The target is a YdcF family protein from Sulfobacillus harzensis, and the sequence modelled may be only one domain of it.

Target sequence: MDMIVILGGADLRARTDFGAHLFHDNLKALVLISGTPQETSTMTRWLTAHGVPDSRQMREAQSYSTWDNARHVGVLLRTMAADTVAVVTSSWHAPRAHAMFARVLRGNEVRLRFCPVPSRTTPWIALLEVLKTTVWLVHRI

The binder is a 63-residue minibinder.

Starting design: MKFKPPKKAGYYALKVDPKTHKAVTENIAAKDPFDEIKDPENYVVFEVLENGQLIILSPPELN

The predicted pose of the binder on its target:
Amino acid sequence: MDMIVILGGADLRARTDFGAHLFHDNLKALVLISGTPQETSTMTRWLTAHGVPDSRQMREAQSYSTWDNARHVGVLLRTMAADTVAVVTSSWHAPRAHAMFARVLRGNEVRLRFCPVPSRTTPWIALLEVLKTTVWLVHRI
Amino acid sequence: MKFKPPKKAGYYALKVDPKTHKAVTENIAAKDPFDEIKDPENYVVFEVLENGQLIILSPPELN
Repeated sequence: MDMIVILGGADLRARTDFGAHLFHDNLKALVLISGTPQETSTMTRWLTAHGVPDSRQMREAQSYSTWDNARHVGVLLRTMAADTVAVVTSSWHAPRAHAMFARVLRGNEVRLRFCPVPSRTTPWIALLEVLKTTVWLVHRI
Repeated sequence: MKFKPPKKAGYYALKVDPKTHKAVTENIAAKDPFDEIKDPENYVVFEVLENGQLIILSPPELN
């Protein structure tokens, strides 16, 4: 595993904790955090507190949506020629995030493994995820 | 993965080949990468902090 990507958003502590766990199972990986300036500032502090060296941390702090995450991280993964990448996000969000990343990385050799963090799901969260996915698909058409 | 974070703190740019989508050259240290690059859409610009953390300053599609 070359890289561990942690997406900002809901369940920020749980996502960051899981990313740190993956790092300790893959000590040569780089940890890329992606989100808003506030989210990524919090995440880097938590990663450092969990023993992830600062020199193994990469910070992308210009993403305000999942589509931003996919575009910005996709450029980075492509540029670094990453081979195997774990993407950490909440379990209810993984399908939409996967679709967006797959679109950005279509035709690239990067192998993405989405690592869903267990999280509480409600019918409303699931409905909103379906709606947001549908809007994204139509808008890009 | 060929990418290895630079150890020296400073500003860097990494040129991207638009056909392969991979880095064309090794990291280029720069004092002011945004003034020194004429085609910024083809670069990933980043800073390496003194503690070794890497900060992404400009993804190509935002420039």

Every structure and every ranking described here was computed by a model; nothing was measured in a laboratory.

The first step made two replacements in the binder's opening loop, methionine 1 to tyrosine and proline 5 to isoleucine. Together they ranked lower in predicted binding than the baseline, which at this point was the starting design, so the baseline stayed. Met1 had rested against the target's Asp2, Met3, Leu30, Met80 and Ala82, whereas Tyr1 kept only light contact with Met80 and Ala81. Ile5 did the opposite, keeping Leu30 and adding Arg56 and Met58. Further along the binder, His21 and Ala23 lost their backbone hydrogen bonds with the target's Thr79, and His21 also left Arg78. A likely reason is that the larger, more polar tyrosine suited this mostly nonpolar patch less well than methionine, but the two replacements were not separated.

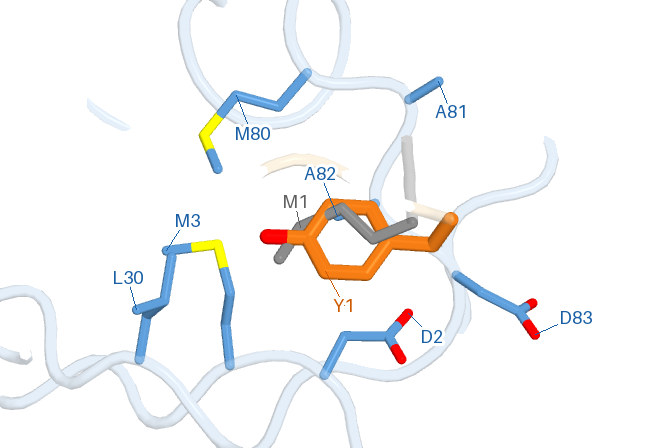
Methionine 1 to tyrosine in orange over the old side chain in gray, with target residues including Asp2, Met3, Leu30, Met80 and Ala82 in blue. Throughout, dashed lines are the polar contacts of just the one model drawn; the text follows the consensus of the predictions, so the two can differ.

The next step changed isoleucine 56 to phenylalanine, in the binder's third strand. It ranked level with the baseline, which was kept. Ile56 had packed against the target's Arg59, Glu60 and Leu76 while its backbone paired with Arg59. Phe56 kept that pairing and its contacts with Glu60 and Leu76, gave up the packing on Arg59, and reached His72. Its backbone also gained a hydrogen bond to Gln62. Against this, Met1 and Pro5 no longer touched Leu30, and Pro60 came away from Val75. Both side chains are nonpolar, and the gains and losses may simply have offset each other.

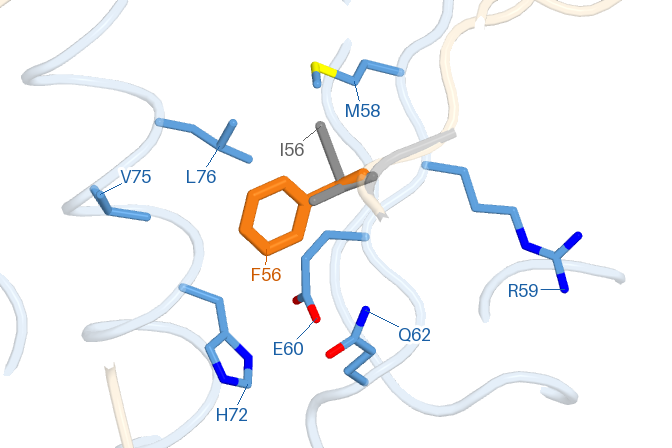
Isoleucine 56 to phenylalanine, shown with target residues including Arg59, Glu60, Gln62, His72 and Leu76.

Two distant positions changed together in the following step: phenylalanine 3 to methionine in the opening loop, and glycine 52 to lysine in the third strand. The pair ranked far lower than the baseline, which stayed in place. Phe3 had sat against the target's Leu30 and Met80, and Gly52 had lightly met Asp54 and Ser55. With both replacements the model no longer settled on a reliable placement of the binder, so there are no new contacts to interpret. Losing the aromatic ring at position 3 may have mattered, as may adding a long charged side chain at position 52; this step cannot say which.

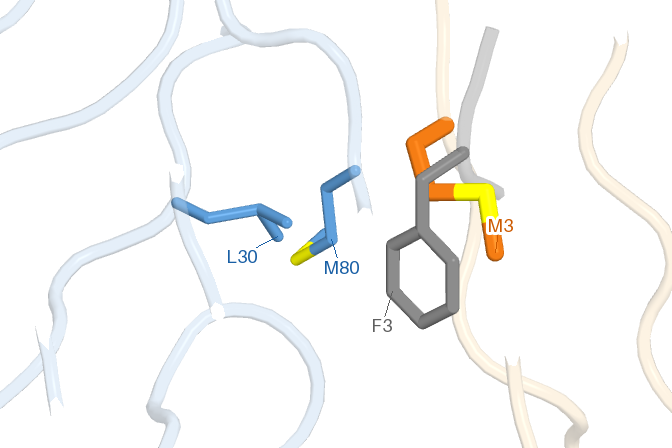
Phenylalanine 3 to methionine, with the target's Leu30 and Met80.

Here the replacements were methionine 1 to phenylalanine and lysine 2 to isoleucine, neighbors in the opening loop. The result ranked lower than the baseline, and the baseline did not change. Phe1 kept every contact Met1 had made, with the target's Asp2, Met3, Leu30, Met80 and Ala82, and added Ala81. Lys2 had only grazed Met80, and Ile2 held no lasting contact. Leu14 gained packing on Met80, but His21 and Ala23 again lost their backbone bonds with Thr79, and His21 its contact with Arg78. Good local packing at position 1 was therefore not enough. The lower predicted rank goes along with the losses around Thr79, though the contacts do not show what caused them.

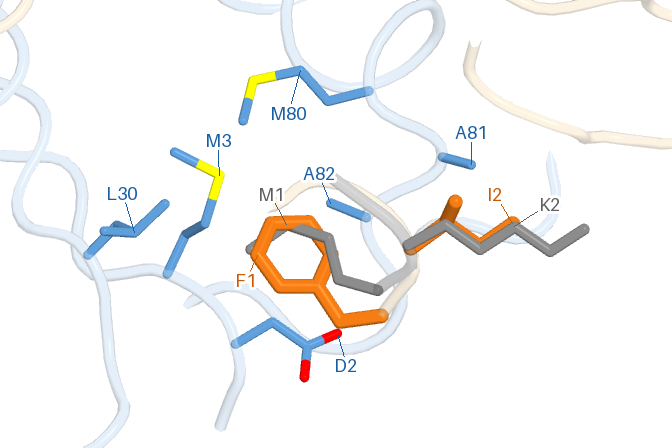
Methionine 1 to phenylalanine and lysine 2 to isoleucine, with target residues including Asp2, Met3, Leu30, Met80 and Ala82.

Glutamate 61 to leucine, in the loop near the binder's end, was the next replacement. It made no clear difference to the predicted ranking, and the baseline was retained. Glu61 had formed a salt bridge with the target's Arg71; Leu61 made no lasting contact at all. Opposite charges attract, so a drop might have been expected, yet the model gave this salt bridge little weight.

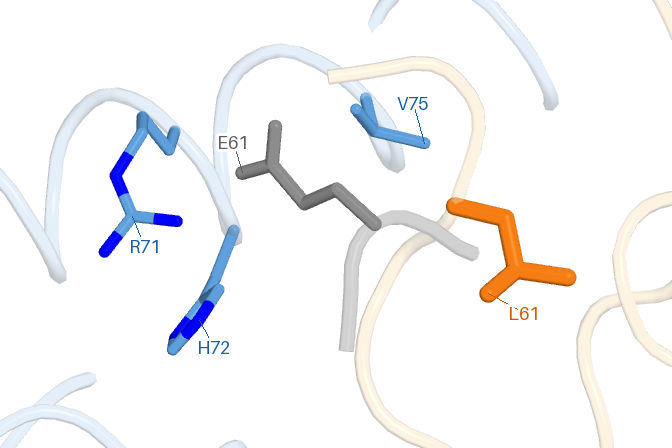
Glutamate 61 to leucine, with the target's Arg71, His72 and Val75.

The step after that returned to position 3 with a single replacement, phenylalanine 3 to aspartate. It ranked far lower than the baseline, which was left as it was. Phe3 had packed on the target's Leu30 and Met80, and with Asp3 the model again found no reliable placement for the binder. Leu30 and Met80 are both nonpolar, so a small, negatively charged side chain probably has little to offer them. Because nothing else changed, the whole predicted drop belongs to this position.

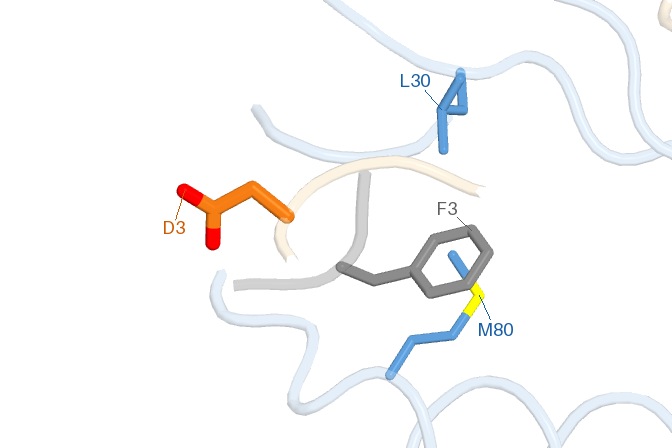
Phenylalanine 3 to aspartate, with the target's Leu30 and Met80.

Next came histidine 21 to phenylalanine and leucine 62 to tyrosine, in two separate loops. The pair ranked higher than the baseline and became the new one. His21 had packed on the target's Arg78 and paired through its backbone with Thr79. Phe21 kept both, spread onto Val75, and made an additional backbone hydrogen bond to Thr79. Leu62 had merely brushed His72, while Tyr62 packed on Trp67, Arg71, Val75 and Val104. Both additions put aromatic surface onto partly nonpolar helical surface of the target, which plausibly explains the predicted gain. The step alone does not divide the credit between them.

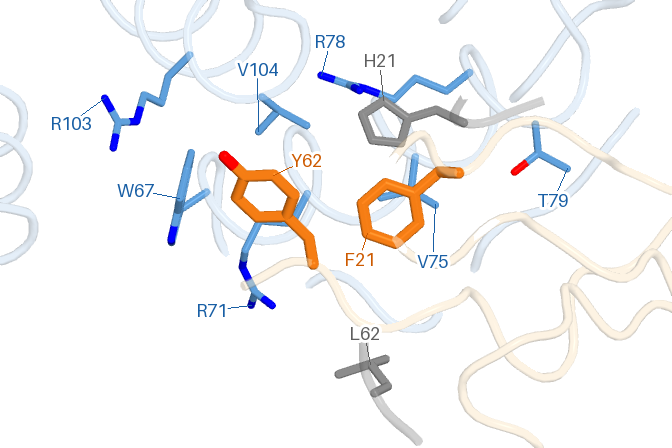
Histidine 21 to phenylalanine and leucine 62 to tyrosine, with target residues including Trp67, Arg71, Val75, Arg78, Thr79 and Val104.

Against this new baseline, valine 16 was replaced by isoleucine, in a loop facing the target's Thr79. The design ranked lower, and the baseline held. Ile16 still packed on Thr79, just as Val16 had. Elsewhere, Val44 lost its own contact with Thr79, while Ile56 gained packing on Arg59. The slightly larger side chain may have crowded its surroundings, but the contacts explain the predicted drop only in part.

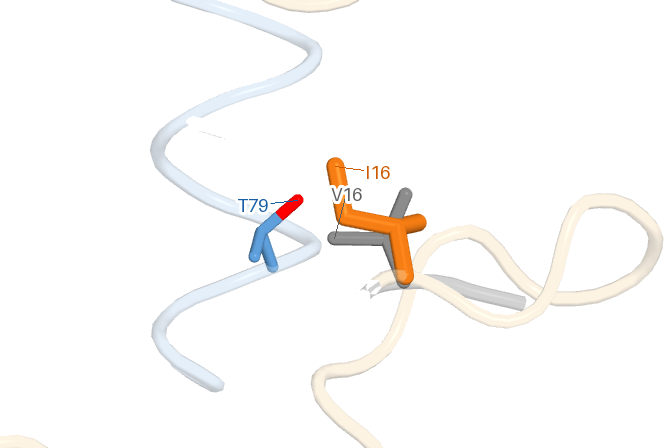
Valine 16 to isoleucine, with the target's Thr79.

The two positions that had changed together were then altered again, phenylalanine 21 to tyrosine and tyrosine 62 to leucine. This version ranked about even with the baseline, which was not replaced. Tyr21 reproduced all of Phe21's contacts, including packing on the target's Val75 and Arg78 and the backbone bonds with Thr79. Leu62 kept Val75 and Val104 but lost Trp67 and Arg71. The resulting binder differs from the starting design only in having tyrosine at position 21. Its level ranking therefore hints that an aromatic residue there accounts for much of the earlier predicted gain, although that comparison is indirect.

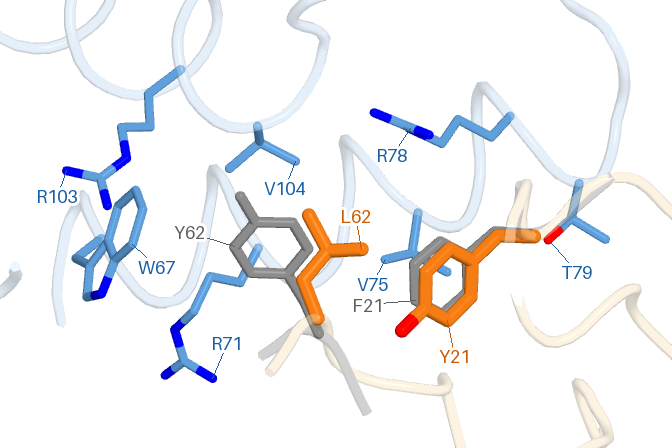
Phenylalanine 21 to tyrosine and tyrosine 62 to leucine, with target residues including Trp67, Arg71, Val75, Arg78, Thr79 and Val104.

Position 62 was tested by itself in the next step, tyrosine 62 to phenylalanine. The ranking barely moved, and the baseline stayed. Phe62 still packed on the target's Trp67, Arg71 and Val104, losing only Val75. The two side chains differ by a single hydroxyl group, so that group appears to add little to predicted binding here.

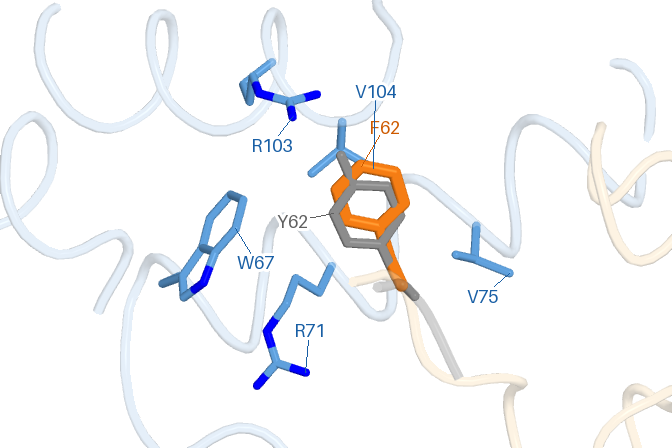
Tyrosine 62 to phenylalanine, with the target's Trp67, Arg71, Val75, Arg103 and Val104.

Attention moved to the loop beside Phe21, with alanine 23 to glycine. This replacement ranked lower than the baseline, which was kept. Ala23 had packed on the target's Thr79 and paired with it through the backbone; Gly23 held neither contact. Val44 also let go of Thr79, while Ile56 picked up Arg59. Glycine has no side chain to rest against Thr79, which may be part of the predicted loss.

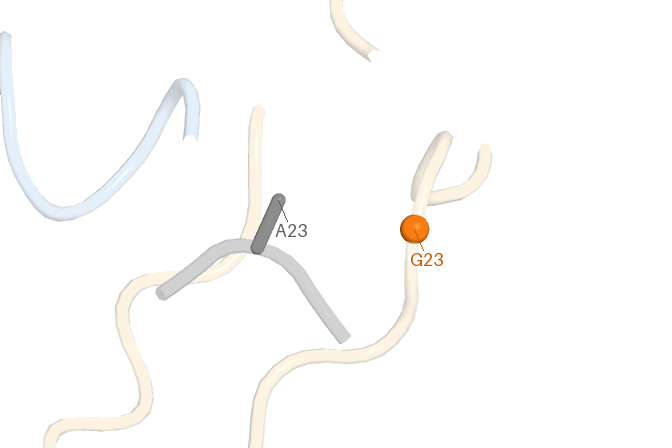
Alanine 23 to glycine, with the old binder laid onto the new pose and no target residue close enough to be drawn.

The same position then took a much larger residue, alanine 23 to phenylalanine. It ranked far lower than the baseline, and the baseline was unchanged. Phe23 only skimmed the target's Thr79, without the backbone pairing or the packing that Ala23 had provided. Ile56 gained contact with Arg59, which evidently did not compensate. The probable problem is size: a bulky ring seems not to fit where a small side chain had sat close to Thr79.

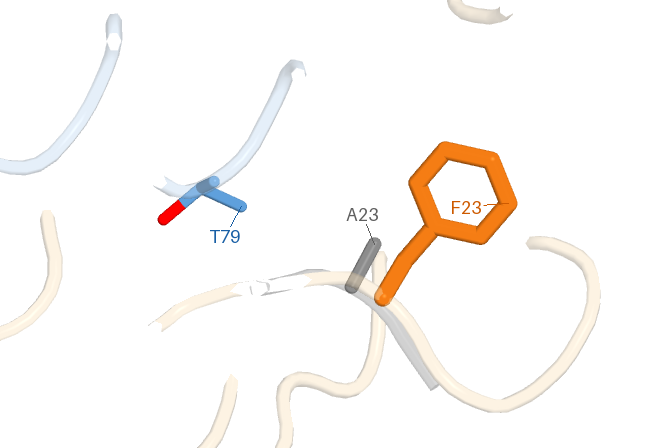
Alanine 23 to phenylalanine, with the target's Thr79.

A charged residue was placed at position 62 in the following step, tyrosine 62 to glutamate. The design ranked lower, leaving the baseline in place. Glu62 kept none of Tyr62's packing on the target's Trp67, Arg71, Val75 and Val104. Nearby, the backbone hydrogen bond from Leu57 to Gln62 and the packing of Pro60 on Val75 disappeared too, while Ile56 gained Arg59. Glutamate could in principle have attracted the positive Arg71, but no lasting contact appeared. The loss of broad nonpolar and aromatic surface is the likelier explanation.

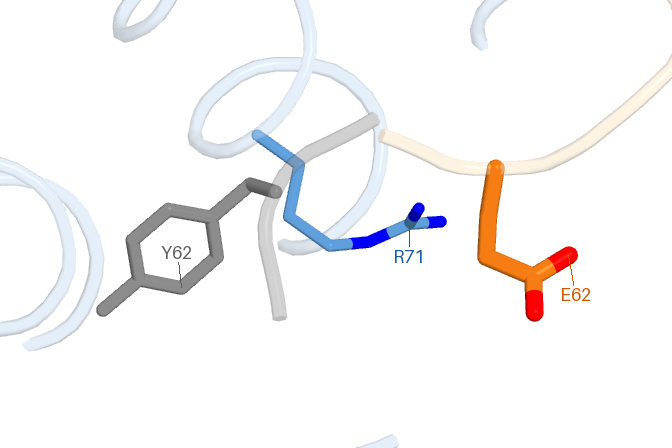
Tyrosine 62 to glutamate, with the old binder laid onto the new pose and the target's Arg71.

The replacement after that was threonine 20 to arginine, just before Phe21 in the same loop. It ranked far lower than the baseline, which did not move. Thr20's backbone had made a hydrogen bond to the target's Arg78, and Arg20 made no lasting contact. The disturbance spread to Phe21, which lost Val75 and its backbone bonds with Thr79, although Ile56 gained Arg59. Putting one positive charge close to another, Arg78, is a plausible cause of the predicted loss.

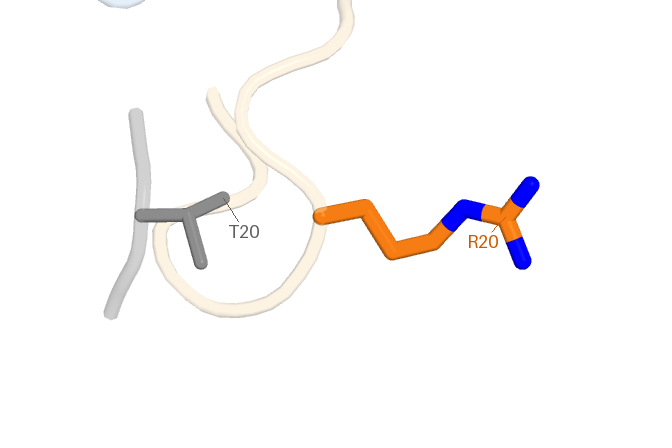
Threonine 20 to arginine, with the old binder laid onto the new pose and no target residue close enough to be drawn.

Position 23 came up once more, this time as alanine 23 to proline. It ranked on a par with the baseline, which remained. Pro23 kept the packing on the target's Thr79 but not the backbone pairing. Phe21 lost its backbone-to-backbone pairing with Thr79 as well, Phe3 left Leu30, and Leu14 left Thr79; Ile56 gained Arg59. Since the ranking held anyway, the backbone bond at position 23 does not look essential. A compact side chain resting on Thr79 may matter more, which also fits the results with glycine and phenylalanine.

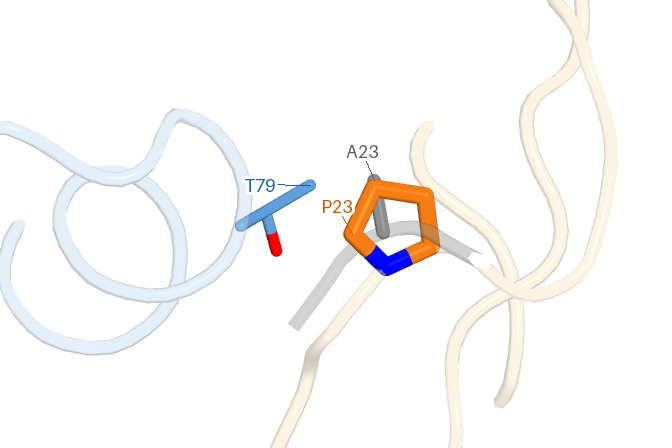
Alanine 23 to proline, with the target's Thr79.

Position 62 was then given the opposite charge, tyrosine 62 to lysine. This ranked far lower than the baseline, so the baseline stood. Lys62 lost all of Tyr62's packing on the target's Trp67, Arg71, Val75 and Val104. Phe21 also lost its packing on Val75 and Arg78 and its backbone-to-backbone pairing with Thr79, with only Ile56's contact with Arg59 gained. Lysine gives up the aromatic surface, as glutamate did, and it also brings a positive charge near Arg71, which may be why its predicted loss was the larger of the two.

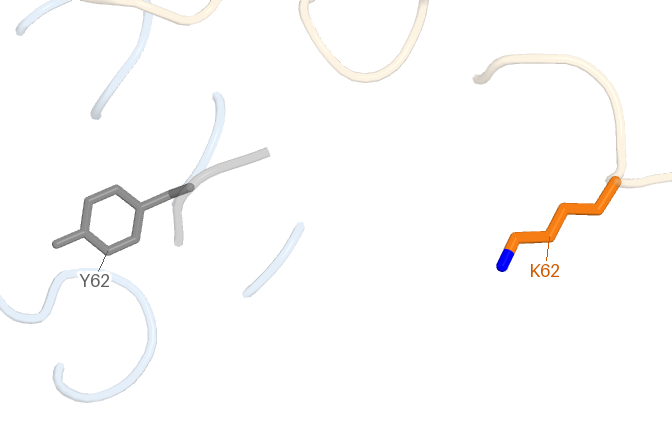
Tyrosine 62 to lysine, with the old binder laid onto the new pose and no target residue close enough to be drawn.

Proline 59 to isoleucine, in the loop following the third strand, was the next replacement. It ranked higher than the baseline and took its place. Pro59 had packed on the target's Gln62 and His72. Ile59 kept His72, gave up Gln62, and reached Val75 and Leu76. Ile56 gained Arg59, while Pro60 lost Val75, a contact that Ile59 now made instead. Exchanging a polar neighbor for two nonpolar ones suits isoleucine, and this probably underlies the predicted improvement.

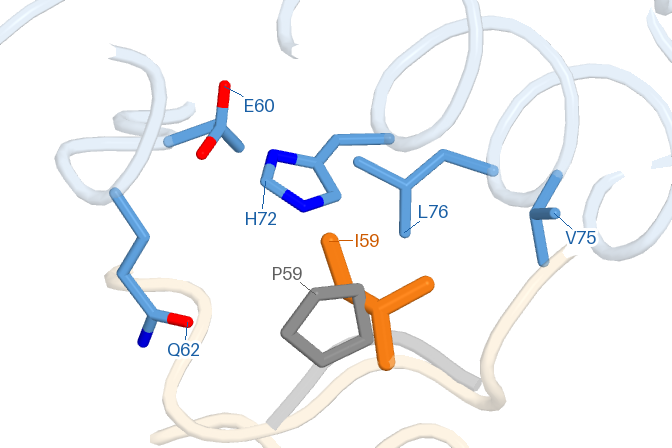
Proline 59 to isoleucine, with the target's Glu60, Gln62, His72, Val75 and Leu76.

That design was the best overall. It carries three replacements relative to the start, histidine 21 to phenylalanine, leucine 62 to tyrosine and proline 59 to isoleucine, and it ranked far higher than the starting design in predicted binding, with a confidently modelled interface.

Final design: MKFKPPKKAGYYALKVDPKTFKAVTENIAAKDPFDEIKDPENYVVFEVLENGQLIILSIPEYN

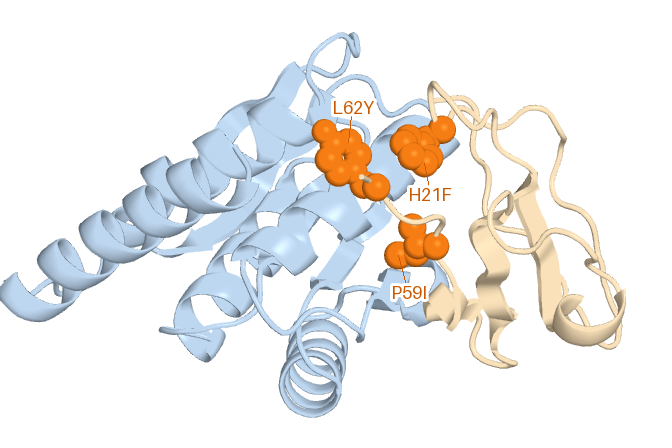
The whole final complex, with the target in pale blue, the binder in pale orange, and the side chains that differ from the start as orange spheres.

What the predictions favor for this target is nonpolar and aromatic surface, placed on a few exposed patches, with small residues where the binder runs close. The clearest patch is the helical surface around the target's His72, Val75, Leu76 and Arg78. Position 21 should be aromatic: phenylalanine and tyrosine made the same contacts, and both appeared in designs ranked above the start. Position 59 favors isoleucine over proline. Position 62 works with tyrosine or phenylalanine, and leucine held up when paired with Tyr21. Charge should be avoided there, positive charge most of all.

Around Thr79 the binder has little room to spare. Position 23 favors a compact residue, alanine or proline, over glycine or phenylalanine. Valine suits position 16 better than isoleucine, and position 20 should not carry arginine, which would sit near Arg78.

At the other end, Leu30 and Met80 call for a nonpolar residue at position 3. Phenylalanine is the one to keep: aspartate alone cost the model its placement of the binder, and methionine did so alongside a lysine at position 52. Methionine looks safest at position 1, though tyrosine and phenylalanine were tried there only together with other replacements.

The third strand pairs through its backbone with the target's Gln57 and Arg59, and Asn51 and Gln53 add hydrogen bonds to Asp54, Thr44 and Gln57. Those positions were not varied, so their importance is inferred from contacts alone. Position 56 accepted isoleucine or phenylalanine equally well. The salt bridge from position 61 to Arg71 appears dispensable, so the predictions favor spending effort on well-placed nonpolar contacts before adding charge at this edge.